# Redesigning a minibinder for a Streptomyces adhesin domain-containing protein

The target was an adhesin domain-containing protein from Streptomyces, possibly a single domain of it. The site lay mostly along its beta strands, where a 70-residue minibinder paired two strands of its own with the target's backbone and rested a helix alongside.

Target sequence: MDIRGGLKRGALTVDVNCQGKGQLTVMVKPVGLNFSLKCVDGKVTSTSNQLELKRTREHGTVSVTAPSRVRWALTVGR

Starting binder: MVEIEVDLSLLRRVSPDDPAFRIAEADFPDEVIEQVKRRIRERRGSEVLVIFAFDGKVLPANGFPRRRAG

The two are predicted to dock like this:
């Protein structure tokens, strides 16, 4: 049943900004996009990744794994 | 290592003037806040999900889930 929470087909951009020393990993499910970002002290590190959803999906999640010392912002857009 | 997972069903329109950014300003560099706002402006009212996290905690934001279905 797809009432809401469906993820429309099309482009999806996943942006991360981080500061603090550590590795940050992002995973978008179920489409399988994943990438990592090396965050550092003293400056903001940023990355942007785009994926194309070839069909509308019932569900989608994004997860971020990073050390607690890392400050990060995730921006997902279409 | 801390993992935070968010449902993409939370995508919705966000203003760069959203009050949640004032909360994030207390704990995040100005550059982070401004880069996020820039991305929102580039989207021109498209659906966006924004999450700010620090110290293993997620700050309240427009797309922050208050409760996960089990």
């Amino acid at each position: 049943m797809d009432i809401r929470g469906g993820l429309k087909r099309g482009a999806l951009t996943v942006d991360v900004n981080c500061q603090g020393k550590g590795q940050l990993t992002v995973m978008v499910k179920p489409v399988g996009l994943n990438f990592s970002l090396k965050c550092v002290d003293g400056k903001v590190t940023s990355t942007s990744n785009q994926l194309e959803l070839k069909r509308t999906r019932e569900h989608g999640t994004v997860s971020v794994t990073a050390p607690s010392r890392v400050r990060w912002a995730l921006t997902v857009g279409r | 290592m801390v993992e935070i997972e968010v449902d993409l069903s939370l995508l919705r329109r966000v203003s760069p003037d959203d009050p949640a950014f004032r909360i994030a300003e207390a704990d995040f560099p100005d550059e982070v806040i401004e880069q996020v706002k820039r991305r929102i402006r580039e989207r021109r009212g498209s659906e966006v999900l924004v999450i700010f996290a620090f110290d293993g905690k997620v700050l309240p934001a427009n797309g922050f889930p208050r409760r996960r279905a089990g």

All structures and binding effects described here were computed, not measured. Each step made two substitutions in the parent sequence, meaning the best binder up to that point.

## Step 1: L49->V/F54->I

On the binder's second strand, L49 paired backbones with target V76, and F54 lay against target R71. Relative to the parent sequence, the variant was predicted to bind about the same, and it was set aside. V49 kept the pairing and packed against V76, while I54 still met R71, suggesting that branched hydrophobic residues could serve at both positions.

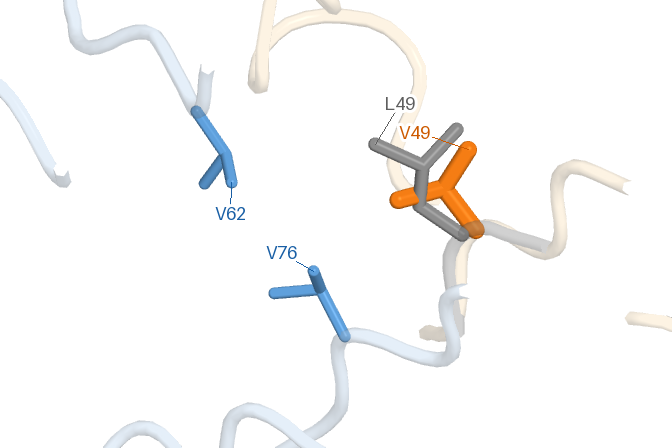
L49->V beside target V62 and V76, with the old side chain gray, the new one orange and target residues blue. Each close-up shows one of several predicted models, with close polar atoms joined by dashes; the text counts only contacts that most of the models share.

## Step 2: R39->D/F54->V

R39, on the binder's second helix, formed a salt bridge with target D15, and F54 touched target R71. The prediction amounted to a neutral change, and the parent stayed. V54 still reached R71, but D39 put a negative charge near D15. Like charges repel, so this tolerance hinted that the bridge mattered little.

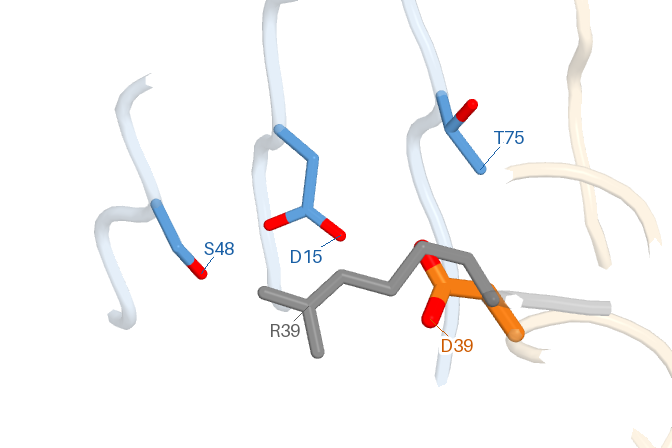
R39->D with target D15, S48 and T75.

## Step 3: L8->P/F54->D

Binder loop residue L8 nestled among target L7, G60, T61, V62 and V76, while F54 met target R71. With these substitutions, the binder was expected to bind much as before, and neither was kept. Proline, which lacks a backbone NH, lost the hydrogen bond to G60 and all steady contact, while D54 stayed against R71. The binder shifted, and new contacts from its V2 to target V64 and W72 may have compensated.

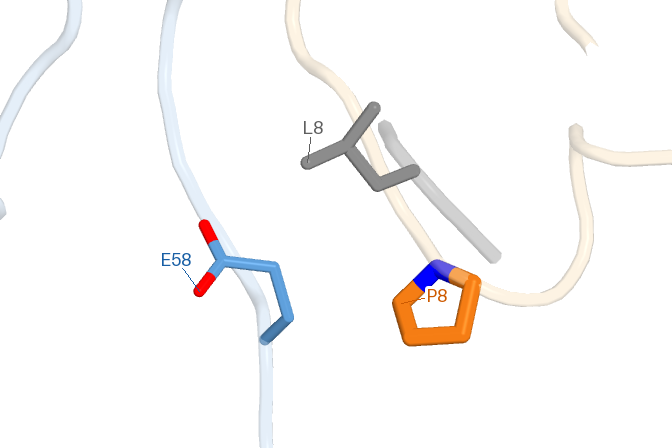
L8->P near target E58, with the old binder overlaid on the new pose.

## Step 4: D7->E/L8->T

D7, on the binder's first strand, only grazed target G60 and T61, next to L8 in its largely hydrophobic niche. Introduced together, the substitutions impaired predicted binding and were dropped. E7 remained peripheral. T8 hydrogen-bonded to G60 but no longer reached target V62 or V76, so a small polar residue probably filled the niche less well.

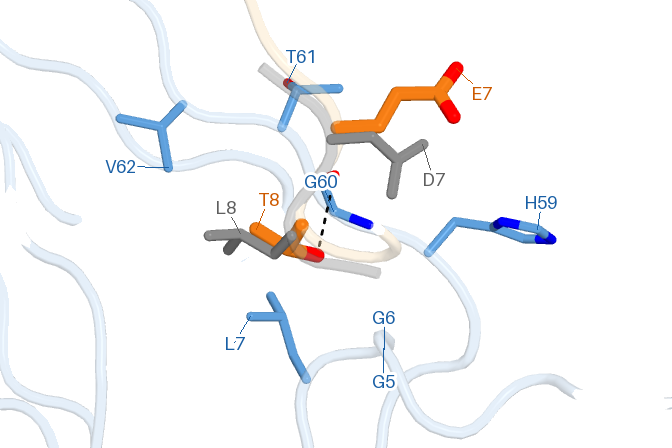
D7->E/L8->T with target L7, G60, T61 and V62.

## Step 5: V32->Y/V50->Y

On the binder's second helix, V32 touched target N17 and V44, while strand residue V50 brushed target L74 and T75. Once both tyrosines were in, the binder was predicted to bind more loosely, so the parent stood. Y50 stayed marginal. Y32 reached target C18, Q19, R71 and W72, but binder F28 lost its contact with R71, possibly through crowding.

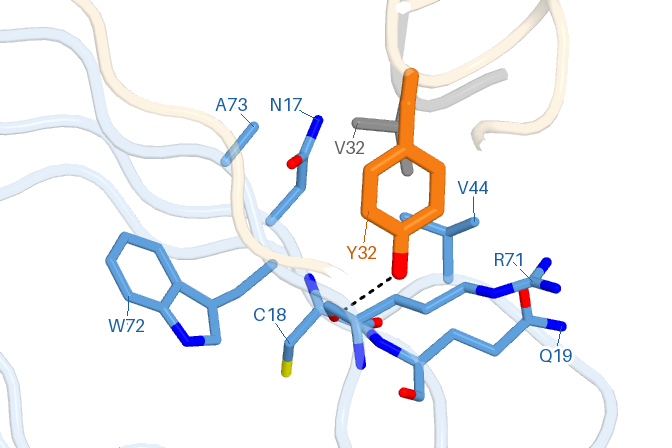
V32->Y among target N17, Q19, V44, R71 and W72.

## Step 6: L11->M/F54->Y

Binder loop residue L11 rested on target V76, and F54 on target R71. The pair yielded a binder predicted to grip more firmly, which became the parent sequence. M11 reached target G77 and R78, and Y54 added target R69 while keeping R71. Methionine's flexible reach and tyrosine's polar-tipped ring plausibly suited these arginine-bearing parts of the target, though neither could be credited alone.

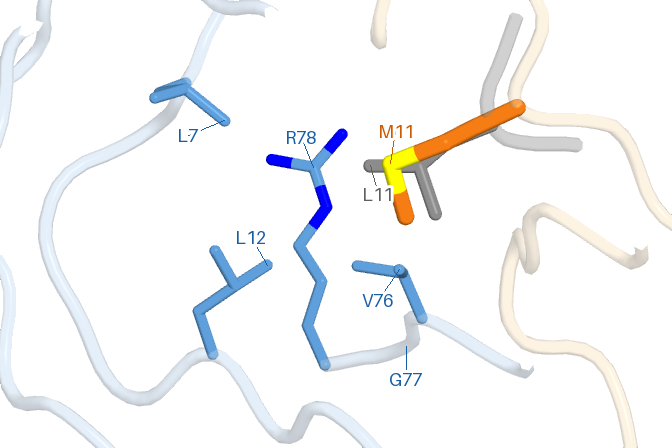
L11->M with target L12, V76, G77 and R78.

## Step 7: E31->L/L49->F

E31, on the binder's second helix, touched target V44, and L49 now both paired with and packed against target V76. Relative to the new parent, this variant was predicted to bind far worse, and it was discarded. L31 still met V44. F49 kept the backbone pairing but leaned on target R78 instead, suggesting that the ring fitted poorly beside V76.

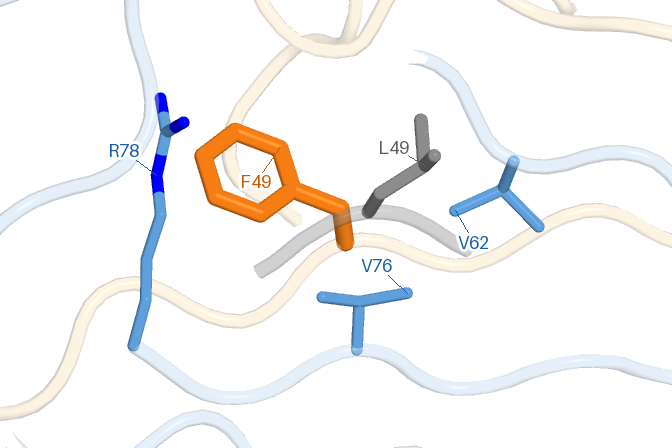
L49->F with target V62, V76 and R78.

## Step 8: D27->E/D55->Y

D27, on the binder's first helix, and loop residue D55 made backbone hydrogen bonds to target R71 and S68, respectively. The computed verdict was a neutral change, leaving the parent in place. Both bonds survived, and R71 gained a salt bridge from E27 and a hydrogen bond from Y55. Such polar contacts may barely repay the cost of displacing water.

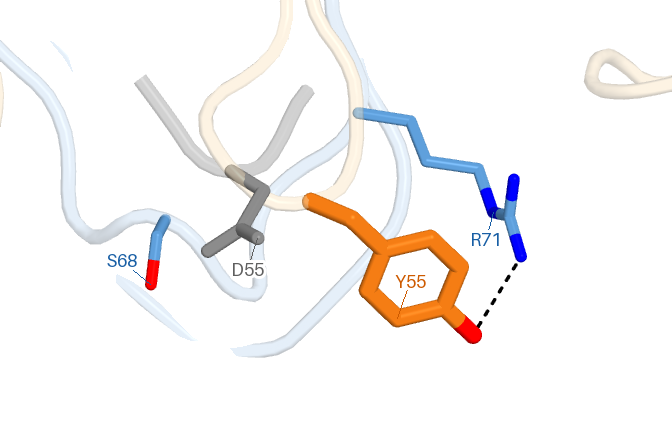
D55->Y with target S68 and R71.

## Step 9: L8->P/Y54->D

Binder L8 occupied its niche by target V62 and V76, and Y54 lay against target R69 and R71. With both replaced, the binder was expected to bind far less avidly, and the variant was dropped. The pose shifted, P8 moved to target G5 and G6, and D54 formed a salt bridge with R71 but lost R69. The same residues had been tolerated in step 3, so perhaps the improved parent had more to lose.

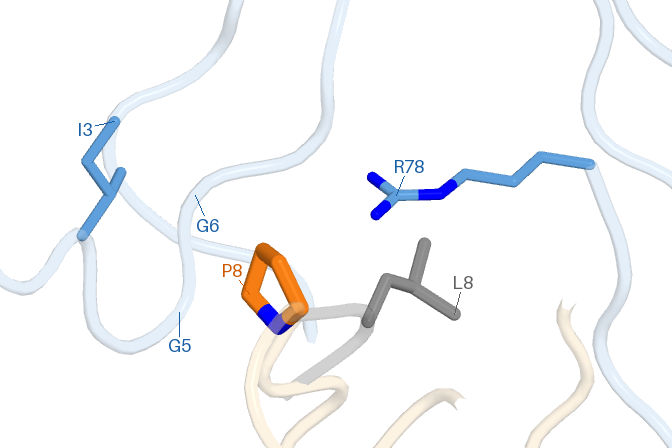
L8->P with target I3, G5, G6 and R78, the old binder overlaid on the new pose.

## Step 10: F28->W/L49->A

Binder loop residue F28 sat against target R71 and W72, and L49 against target V76. These substitutions severely impaired modelled binding and were not kept. W28 traded packing on W72 for a hydrogen bond to its backbone. A49 stayed paired with V76 but no longer packed on it, so lost hydrophobic contact at either site was a likely cause.

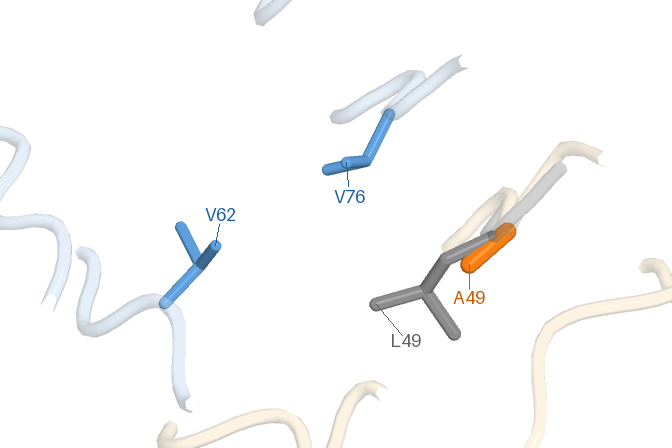
L49->A with target V62 and V76.

## Step 11: M11->T/A53->V

Binder M11 touched target G77 and R78, while second-strand A53 paired with and lay against target W72. With the changes in place, the binder was predicted to hold more loosely, and the parent remained. T11 gave up its packing for a hydrogen bond to R78, and V53 kept alanine's contacts. Threonine may have been too short, or valine too bulky.

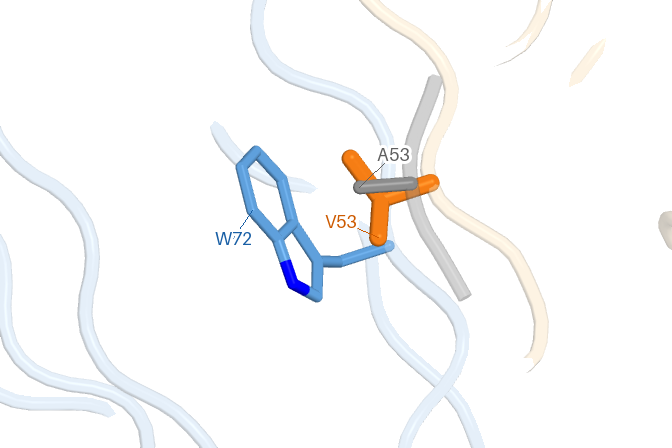
A53->V against target W72.

## Step 12: M11->Y/I51->Y

Binder M11 lay along target G77 and R78, and second-strand I51 packed against target W72 and L74. The tyrosines yielded a weaker predicted grip and were rejected. Y11 touched target V76 and R78, but binder L8 lost V76. Y51 retained only its backbone pairing with L74, suggesting that a large ring could not settle where isoleucine had.

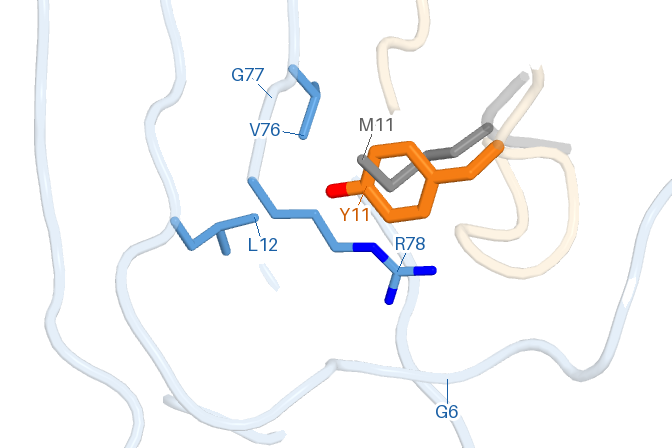
M11->Y with target L12, V76, G77 and R78.

## Step 13: A20->V/Q35->R

A20, on the binder's first helix, had no lasting contact with the target, while Q35, on the second, touched target N17. Relative to the parent sequence, this variant was predicted to bind better, and both substitutions were carried forward. V20 remained off the interface, R35 still touched N17, and binder R43 gained packing on target R78 as other contacts lapsed. These changes did not clearly explain the gain.

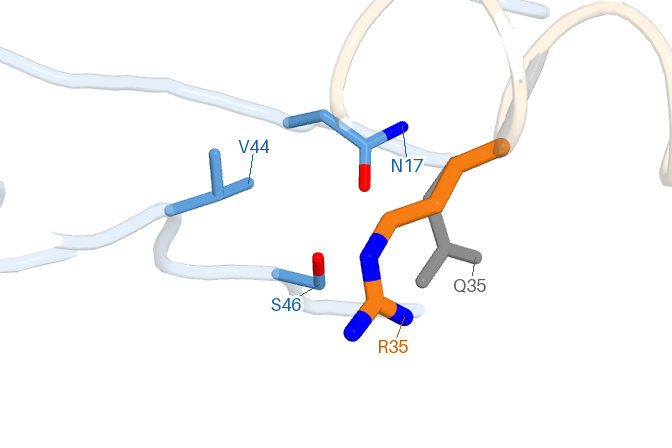
Q35->R with target N17, V44 and S46.

## Step 14: F28->D/R43->W

Binder F28 rested on target R71, and second-helix R43 hydrogen-bonded to target T13 and the backbone of R78. The prediction was a major setback, so the parent stayed. D28 formed a salt bridge with R71, while W43 packed on target T13 and G77 without either hydrogen bond. The new bridge apparently could not offset losing the ring at 28, arginine's bonds, or both.

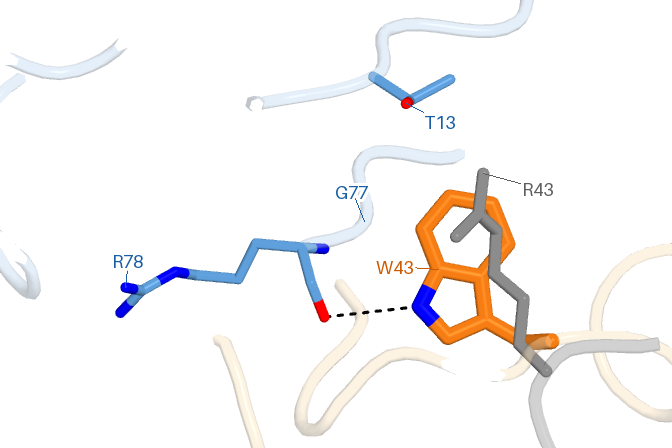
R43->W with target T13, G77 and R78.

## Step 15: L49->E/V50->N

Binder L49 packed against target V76, and V50 skimmed target L74 and T75. With this pair, the binder was expected to bind much less avidly, and neither was retained. Both new residues bonded to the V76 backbone, and E49 formed a salt bridge with target R78. Packing on V76 vanished, however, suggesting that charge was a poor replacement for hydrophobic contact.

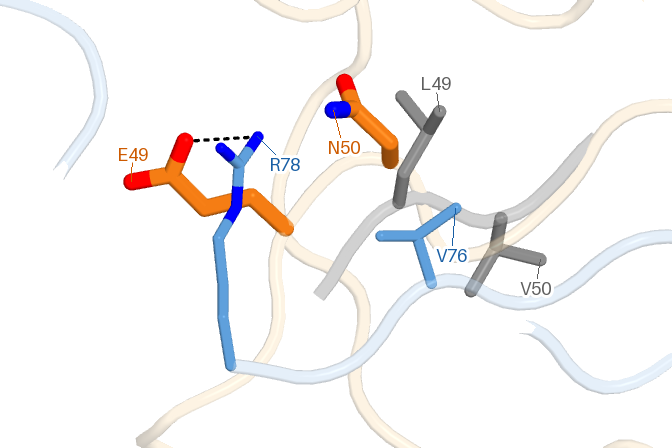
L49->E/V50->N with target V76 and R78, the old binder overlaid on the new pose.

## Step 16: I51->F/A53->L

Binder I51 and A53 both lay against target W72. Enlarging them impaired predicted binding, and the parent was kept. L53 still touched W72, but F51 did not, and binder L8 lost much of its packing. The extra bulk may have disturbed how the binder sat, even though both positions kept their backbone pairing.

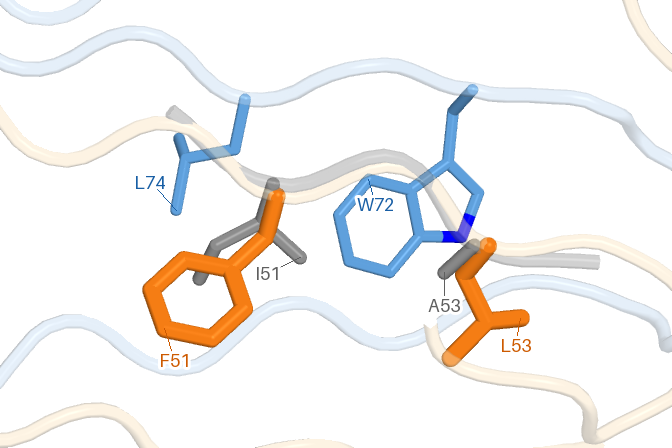
I51->F/A53->L with target W72 and L74.

## Step 17: I4->A/L49->K

On the binder's first strand, I4 paired with target V64 and touched target W72, while L49 packed against target V76. Once substituted, the binder was predicted to bind far more loosely, and the variant was dropped. A4 kept both contacts, though with less side chain to bury. K49 lost its packing on V76, again pointing to a preference for hydrophobic residues there.

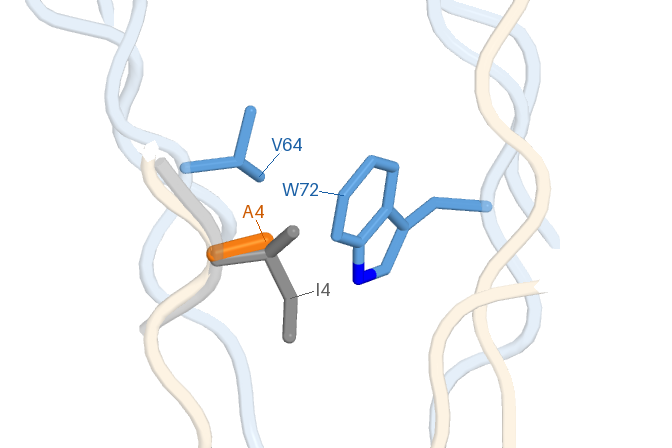
I4->A with target V64 and W72.

## Step 18: V32->A/L49->A

Binder V32 sat against target N17 and V44, and L49 against target V76. The alanines yielded a binder modelled to grip less firmly, leaving the parent unchanged. A32 kept V44 and made a backbone hydrogen bond to N17. As in step 10, A49 held only the backbone pairing, probably being too short to pack against V76.

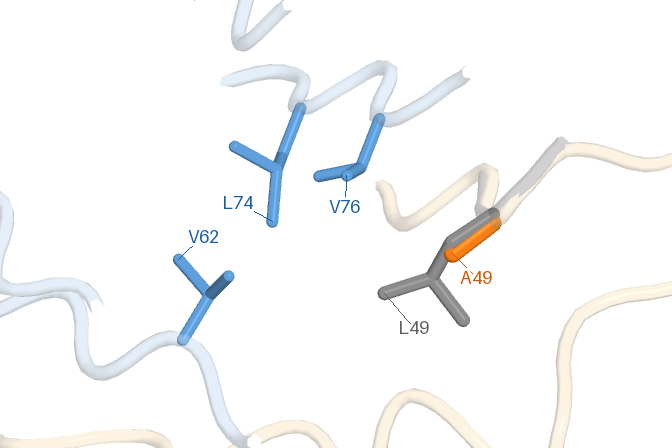
L49->A with target V62, L74 and V76.

## What this target wants from a binder

The best design came from step 13. It carried L11->M/A20->V/Q35->R/F54->Y and was predicted to bind far better than the starting binder, with a confidently modelled interface.

Final sequence: MVEIEVDLSLMRRVSPDDPVFRIAEADFPDEVIERVKRRIRERRGSEVLVIFAYDGKVLPANGFPRRRAG

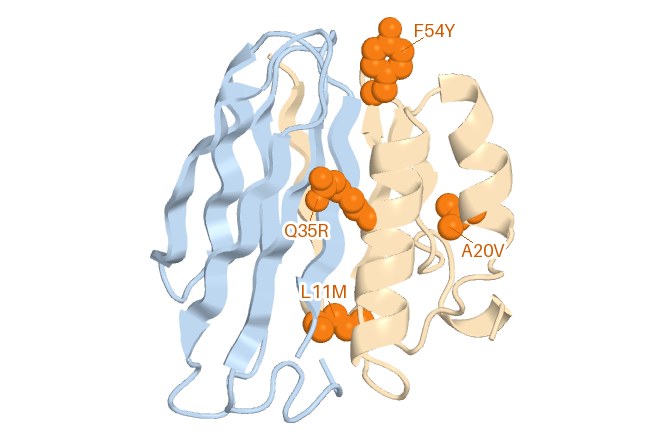
The final complex, with the target pale blue, the binder pale orange and the substituted side chains as orange spheres.

The predictions favored an interface built on backbone pairing. Binder V2, I4, V6 and L8 ran along target A66, V64, V62 and G60, while binder L49, I51 and A53 ran along target V76, L74 and W72.

Because substitutions came in pairs, the side-chain preferences remained inferences. The most consistent was a medium-sized aliphatic residue at binder position 49: leucine or valine served, whereas every variant with alanine, phenylalanine or a charge there fared worse. The predictions also favored leucine at 8, isoleucine at 4 and 51, valine at 32 and a small alanine at 53. Around that core, they favored the binder's flexible M11, aromatic F28 and Y54 against target R71, and arginines at 35 and 43 on the helix.

They argued against adding bulk at binder positions 32, 51 and 53, and against trading hydrophobic packing for salt bridges or hydrogen bonds, which repeatedly appeared in variants with no gain in predicted binding.